# Reading a minibinder's interface with CutA

An arginine at the very end of the chain marks this site on CutA, a divalent-cation tolerance protein from an unclassified Candidatus Omnitrophota bacterium. The rest of the site is mostly helical and rich in basic side chains. The binder is an 86-residue miniprotein.

Target sequence: MPEFGLCVTTTNRKSIADKLARILVHSKLSACVNIVENIKSVYSWREKVVRDREYLVIIKTRKNRIRKVQGVILENHNYRLPEFIWFKIGGASTEFLKWLGENTR

Starting binder: GEEEGAAVIPAPKAGLAILVLYNDDDDLDEEDIELFREARRLARELLEKAKTVEEAKKVLRELRKKFPKTKIRIFLFDPDGNPLEQ

All structures and binding effects here are computed, not measured, and may be mistaken. Each mutant is built on and compared with the parent sequence, meaning the best design so far. Substitutions are always in the binder.

## Mutant 1

Problem: V8, on the binder's first strand, rests against target E75, and F75, on its third, against target H26 and S27. What does V8P/F75M do?

Solution: Predicted affinity falls. P8 leaves target E75, M75 keeps only S27, and the binder shifts, giving up several contacts with target R67 and K68 while making others. Proline lacks a backbone NH and may disturb the strand, though either substitution could be responsible.

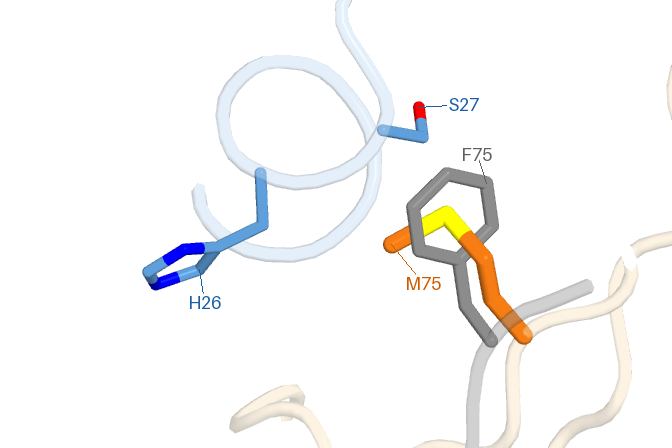
F75M beside target H26 and S27, with the old side chain gray, the new one orange and target residues blue. Each close-up shows one of several predicted models, with close polar atoms joined by dashes; the text goes by what most predictions agree on, which may be fewer bonds.

## Mutant 2

Problem: Binder F75 lies against target H26 and S27, while loop residue G81 grazes target K19, R22 and I23. How does F75Y/G81K fare?

Solution: It is expected to be a much weaker binder, and no reliable placement on the target emerges. The added hydroxyl may not fit, or the lysine may strain the loop and repel the basic residues nearby.

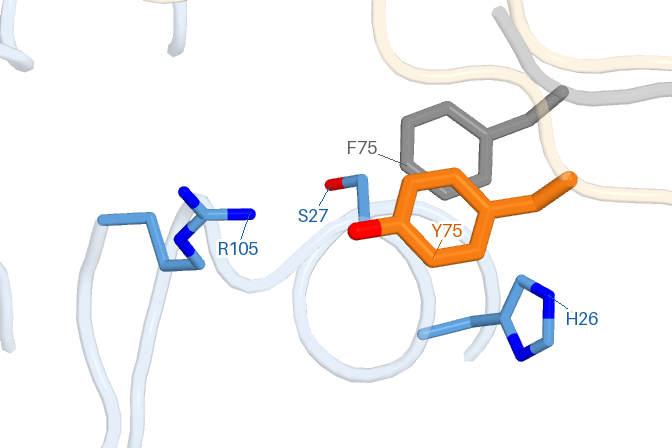
F75Y with target H26, S27 and R105.

## Mutant 3

Problem: On the binder's third strand, R73 lies against target R105 despite their like charges and hydrogen-bonds to the backbone of target S27 and R105. F77 contacts target I23 and H26. What follows from R73M/F77M?

Solution: The calculation strongly disfavors it and cannot settle on a bound arrangement. Methionine offers neither arginine's hydrogen-bond donors nor phenylalanine's flat ring, so two anchors may be lost at once.

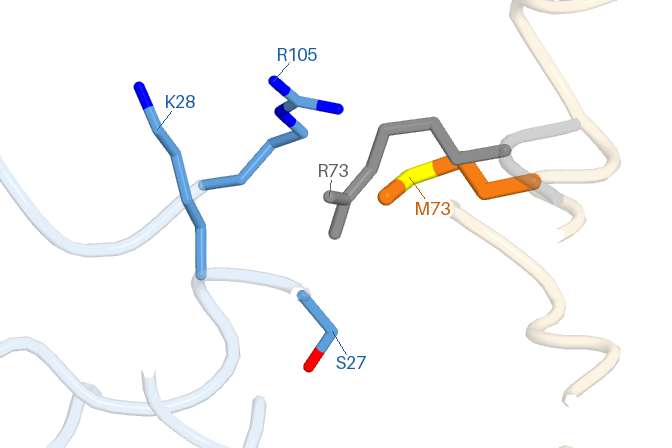
R73M with target S27, K28 and R105.

## Mutant 4

Problem: On the binder's second strand, I18 makes no lasting contact with the target, and L21 touches target L29. What is the effect of I18T/L21M?

Solution: Predicted affinity is about the same. Neither new residue engages the target, and the binder moves, losing contacts with target R67, K68 and V72. Binder Y22 now meets target S27, L29 and K68 with its side chain, which may compensate.

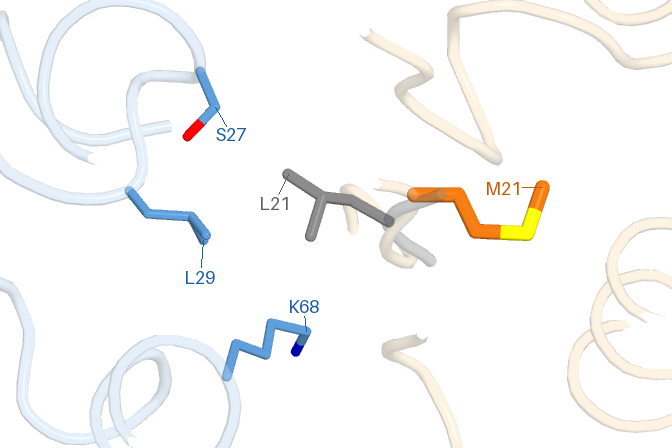
L21M with target S27, L29 and K68.

## Mutant 5

Problem: Binder Y22, on the second strand, and P79, in a loop, hydrogen-bond through their backbones to target K68 and K19, respectively. How does Y22V/P79E compare?

Solution: Predicted affinity holds level. Both bonds survive, and binder D25 adds a backbone bond to target N64. Since these positions bind through the main chain, their side chains probably have some freedom.

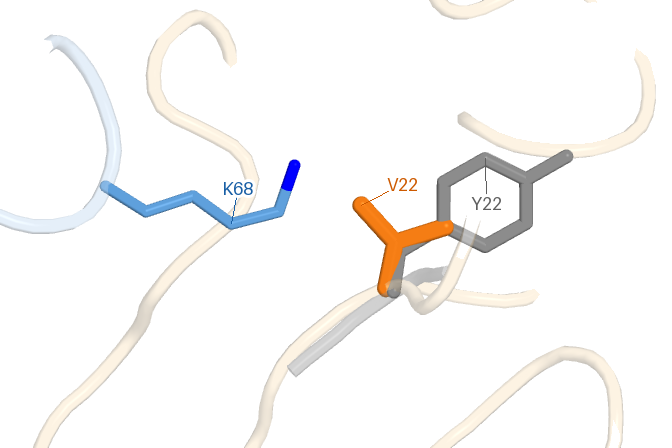
Y22V beside target K68.

## Mutant 6

Problem: Binder V8 contacts target E75, and E85, in the binder's tail, only brushes target H26. What happens with V8E/E85G?

Solution: This mutant is expected to be a weaker binder. Neither new residue holds a contact, the binder shifts, and its D25 loses a salt bridge to target R65, although Y22 gains a backbone bond there. Repulsion between E8 and target E75 is a plausible cause.

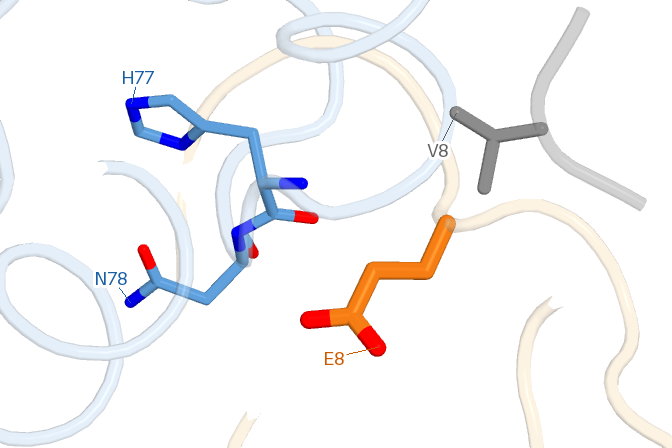
V8E with target H77 and N78, the old binder laid onto the new pose.

## Mutant 7

Problem: Binder F75 sits against target H26 and S27, and the backbone of loop residue D80 bonds to target R22. What does F75L/D80Y do?

Solution: The calculation has no real preference. L75 keeps only S27, and Y80 retains the backbone bond. Binder R73 and N82 each lose a hydrogen bond, but the binder's first residues gain contacts with target R67, G71 and N76, perhaps balancing the losses. A ring at position 75 appears dispensable here.

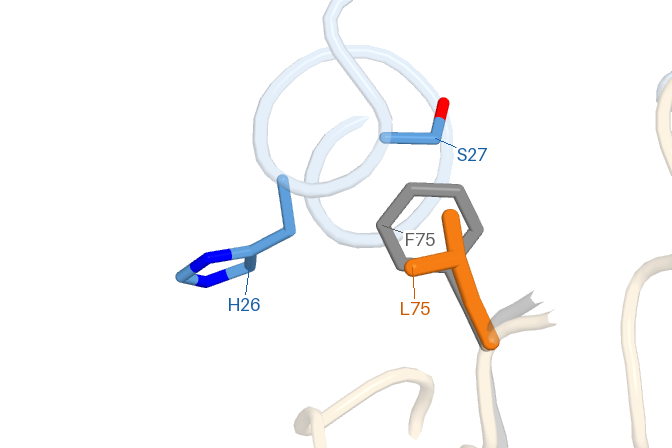
F75L beside target H26 and S27.

## Mutant 8

Problem: L19, on the binder's second strand, touches target V72, and the backbone of binder P79 bonds to target K19. How does L19V/P79Y fare?

Solution: Predicted affinity is lower. Y79 keeps the bond, but V19 no longer reaches V72, and contacts with target H26, R65 and K68 also lapse. Valine is probably too short to maintain this hydrophobic contact, though the tyrosine may contribute to the drop.

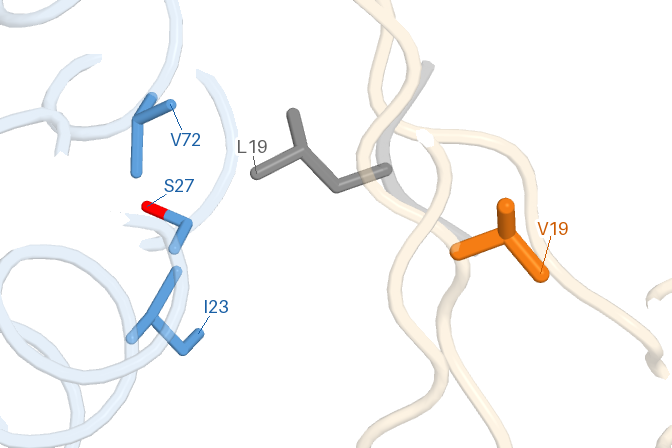
L19V with target I23, S27 and V72.

## Mutant 9

Problem: Binder R73 lies along target R105 and bonds to the backbone there and at target S27. Loop residue D78 grazes target K19. What follows from R73K/D78T?

Solution: Predicted affinity falls sharply. K73 hardly reaches R105 and T78 makes no lasting contact; gains at target G71 and E75 do not make up for it. Positive charge alone seems insufficient at position 73. Arginine's flat guanidinium group can lie against another arginine, whereas lysine and methionine have no such group. D78T may share the blame.

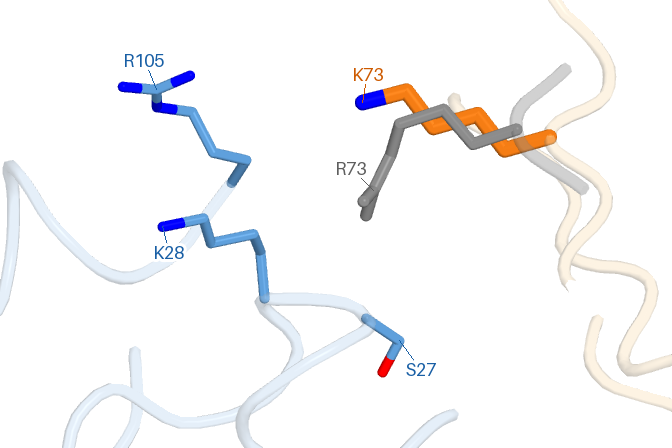
R73K with target S27, K28 and R105.

## Mutant 10

Problem: G5, on the binder's first strand, lightly touches target K68, and binder F77 rests on target I23 and H26. What is the effect of G5P/F77R?

Solution: It is heavily disfavored by the calculation, which yields no trustworthy complex. Arginine would put charge against hydrophobic I23 and near target R22, while proline may distort the strand. Both mutants lacking F77 fare very poorly, suggesting that the ring matters, but each carries a second substitution.

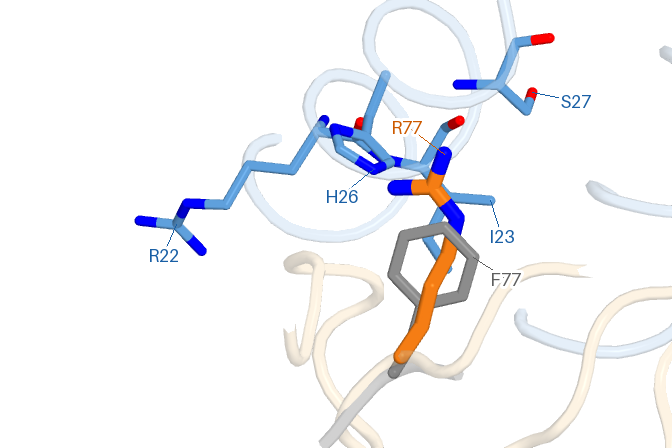
F77R with target R22, I23, H26 and S27, the mutant laid onto the parent's pose.

## Mutant 11

Problem: Neither P10, on the binder's first strand, nor K13, in the following loop, is in regular contact with the target. How does P10F/K13E compare?

Solution: A weaker binder is expected. F10 merely skims target E75 and N76, and E13 stays clear of the target. The contacts do not explain the decline.

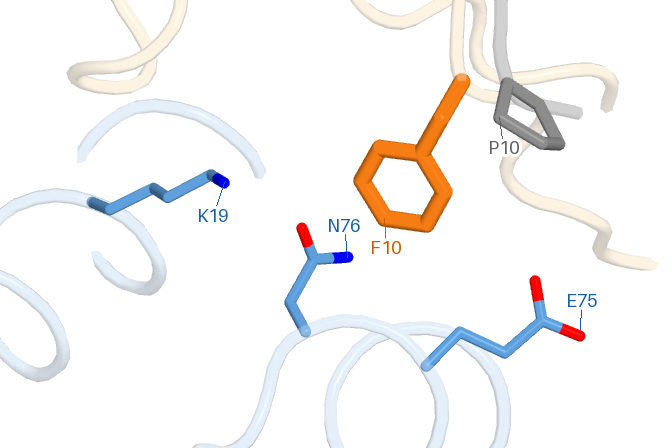
P10F with target K19, E75 and N76.

## Mutant 12

Problem: Binder F75 contacts target H26 and S27, and binder D80 makes a backbone bond to target R22. What happens with F75M/D80N?

Solution: Predicted affinity falls. M75 keeps only S27, and N80 preserves the bond. Despite new contacts elsewhere, binder L19 leaves target V72 and binder R73 loses its hold on target R105. Leucine also gives up H26 without a net cost, so these wider losses are the likelier explanation.

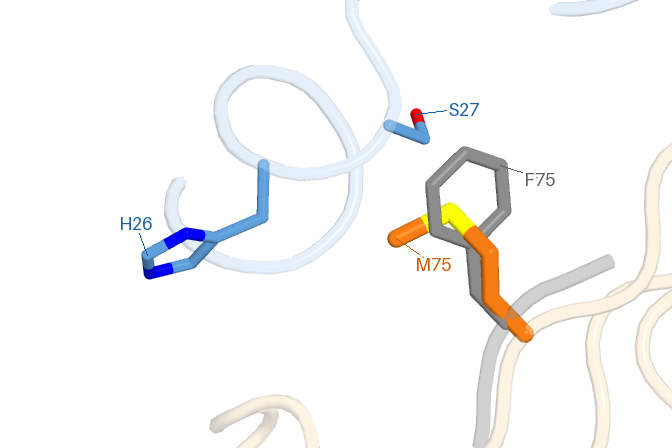
F75M beside target H26 and S27.

## Mutant 13

Problem: On the binder's first and second strands, V8 touches target E75 and L19 touches target V72. What does V8Y/L19Y do?

Solution: The calculation disfavors the pair. Each tyrosine keeps its predecessor's partner, so the contacts offer no clear reason. Two large rings may simply fit less well against this helix.

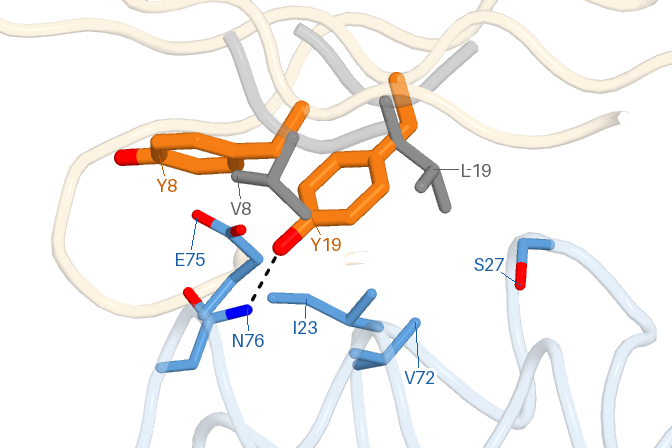
V8Y and L19Y with target I23, S27, V72, E75 and N76.

## Mutant 14

Problem: The backbone of binder Y22 bonds to target K68, and the next residue, N23 in a loop, grazes target R65. How does Y22V/N23D fare?

Solution: Predicted affinity rises, and this mutant becomes the parent sequence. V22 keeps the bond, while D23 lies against target R105 and forms a salt bridge with it. Y22V brings no gain in mutant 5, so the added negative charge in this basic region is the likelier cause, though it is never tested alone.

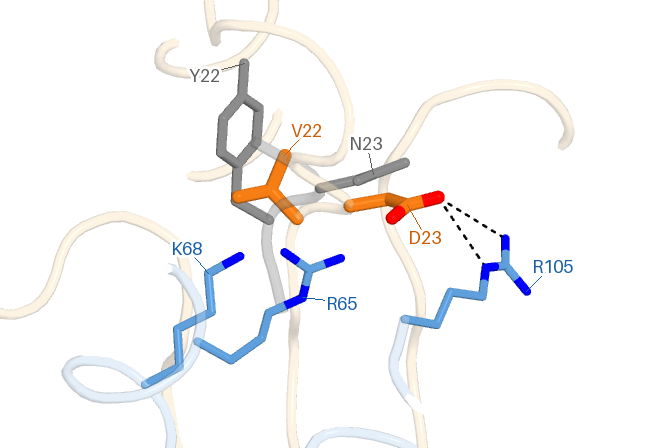
N23D and Y22V with target R65, K68 and R105.

## Mutant 15

Problem: A6, on the binder's first strand, touches target K68, while A17, on the second, has no lasting partner on the target. What follows from A6V/A17Q?

Solution: The mutant is expected to be a stronger binder, and both substitutions carry forward. V6 stays against K68, and Q17 hydrogen-bonds to target N76. Valine suits a strand and offers more surface to lysine's aliphatic stem, while glutamine has the reach to pair with another amide. Either or both may help.

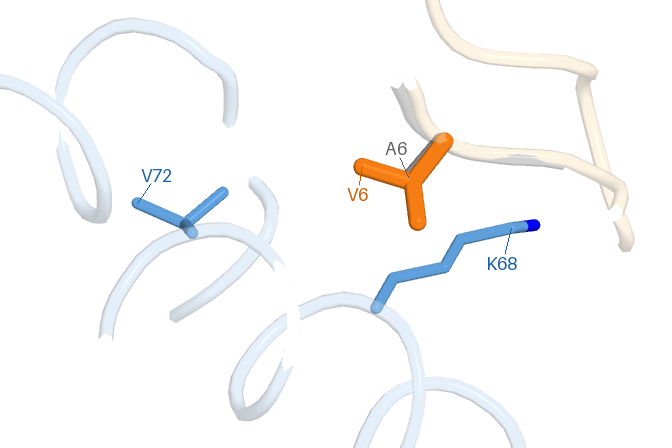
A6V with target K68 and V72.

## Mutant 16

Problem: In the binder's loops, D23 forms a salt bridge with target R105, and N82 hydrogen-bonds to target R22. What is the effect of D23K/N82M?

Solution: Predicted affinity is lower than the parent's. K23 places positive charge near R105, and M82 touches R22 without the hydrogen bond. Turning attraction into repulsion probably hurts, in keeping with mutant 14, although N82M may add to the loss.

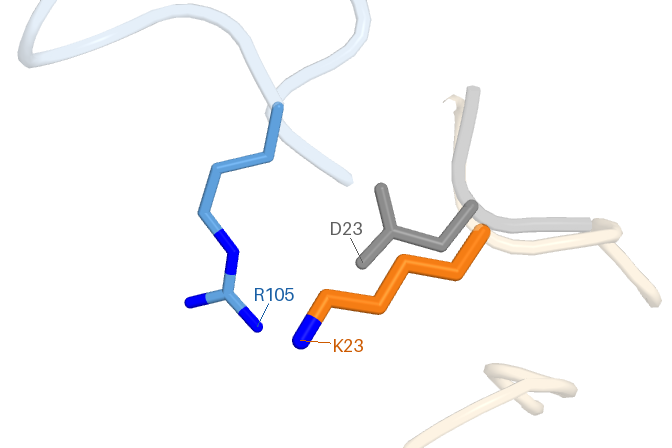
D23K beside target R105.

## Mutant 17

Problem: Binder P10, on the first strand, stays off the target, and L21, on the second, contacts target L29. How does P10K/L21Y compare?

Solution: It is favored by the calculation and becomes the parent sequence. K10 lies against target E75, forming a salt bridge and a hydrogen bond to its backbone. Y21 spans target S27, L29 and K68 and bonds to the S27 backbone. Binder D23 gains a bridge to target R65, and binder E4 engages target R67 and K68. These gains seem to outweigh the hydrogen bonds lost by binder V22 and R73, but the credit cannot be divided between the substitutions.

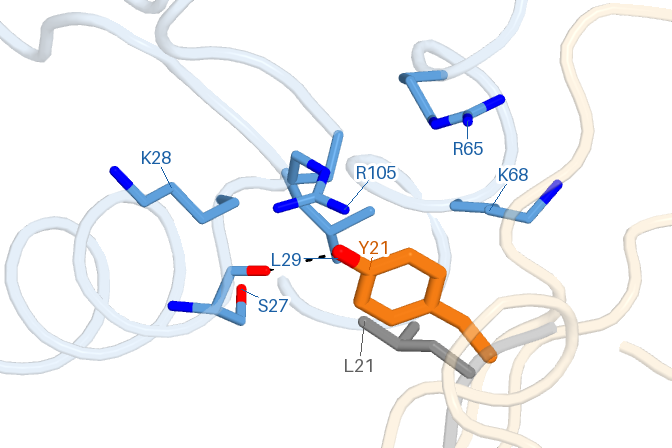
L21Y with target S27, K28, L29, R65, K68 and R105.

## What the target wants

The best design overall is mutant 17, which carries A6V/P10K/A17Q/L21Y/Y22V/N23D. Its interface is modelled with confidence, and its predicted affinity is far higher than the starting binder's.

Final binder: GEEEGVAVIKAPKAGLQILVYVDDDDDLDEEDIELFREARRLARELLEKAKTVEEAKKVLRELRKKFPKTKIRIFLFDPDGNPLEQ

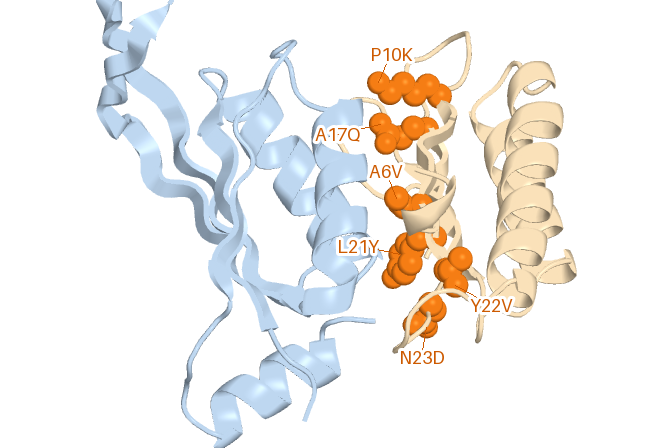
The whole final complex, with the target pale blue, the binder pale orange and side chains that differ from the start as orange spheres.

The predictions favor charges matched to each part of the site. An acidic binder loop at positions 23 to 25 faces target R62, R65 and R105, while lysine at binder position 10 meets target E75. Glutamine at 17 supplies a polar partner for target N76.

Along the binder's strands, the calculation favors valine at 6 and 8, leucine at 19 against target V72, tyrosine at 21 across target S27, L29 and K68, and F77 on target I23 and H26. R73 appears worth keeping against target R105, even without its original hydrogen bonds. Position 75 accepts phenylalanine or leucine, and positions 22, 79 and 80, which bond through the backbone in the starting design, seem more tolerant.

Because every mutant changes two residues, the warnings are inferences. The predictions argue against replacing R73 or F77, putting methionine or tyrosine at 75, shortening or enlarging L19, and introducing proline into the first strand. They also discourage glutamate at 8 and lysine at 23 or 81, each of which would face a like charge on the target.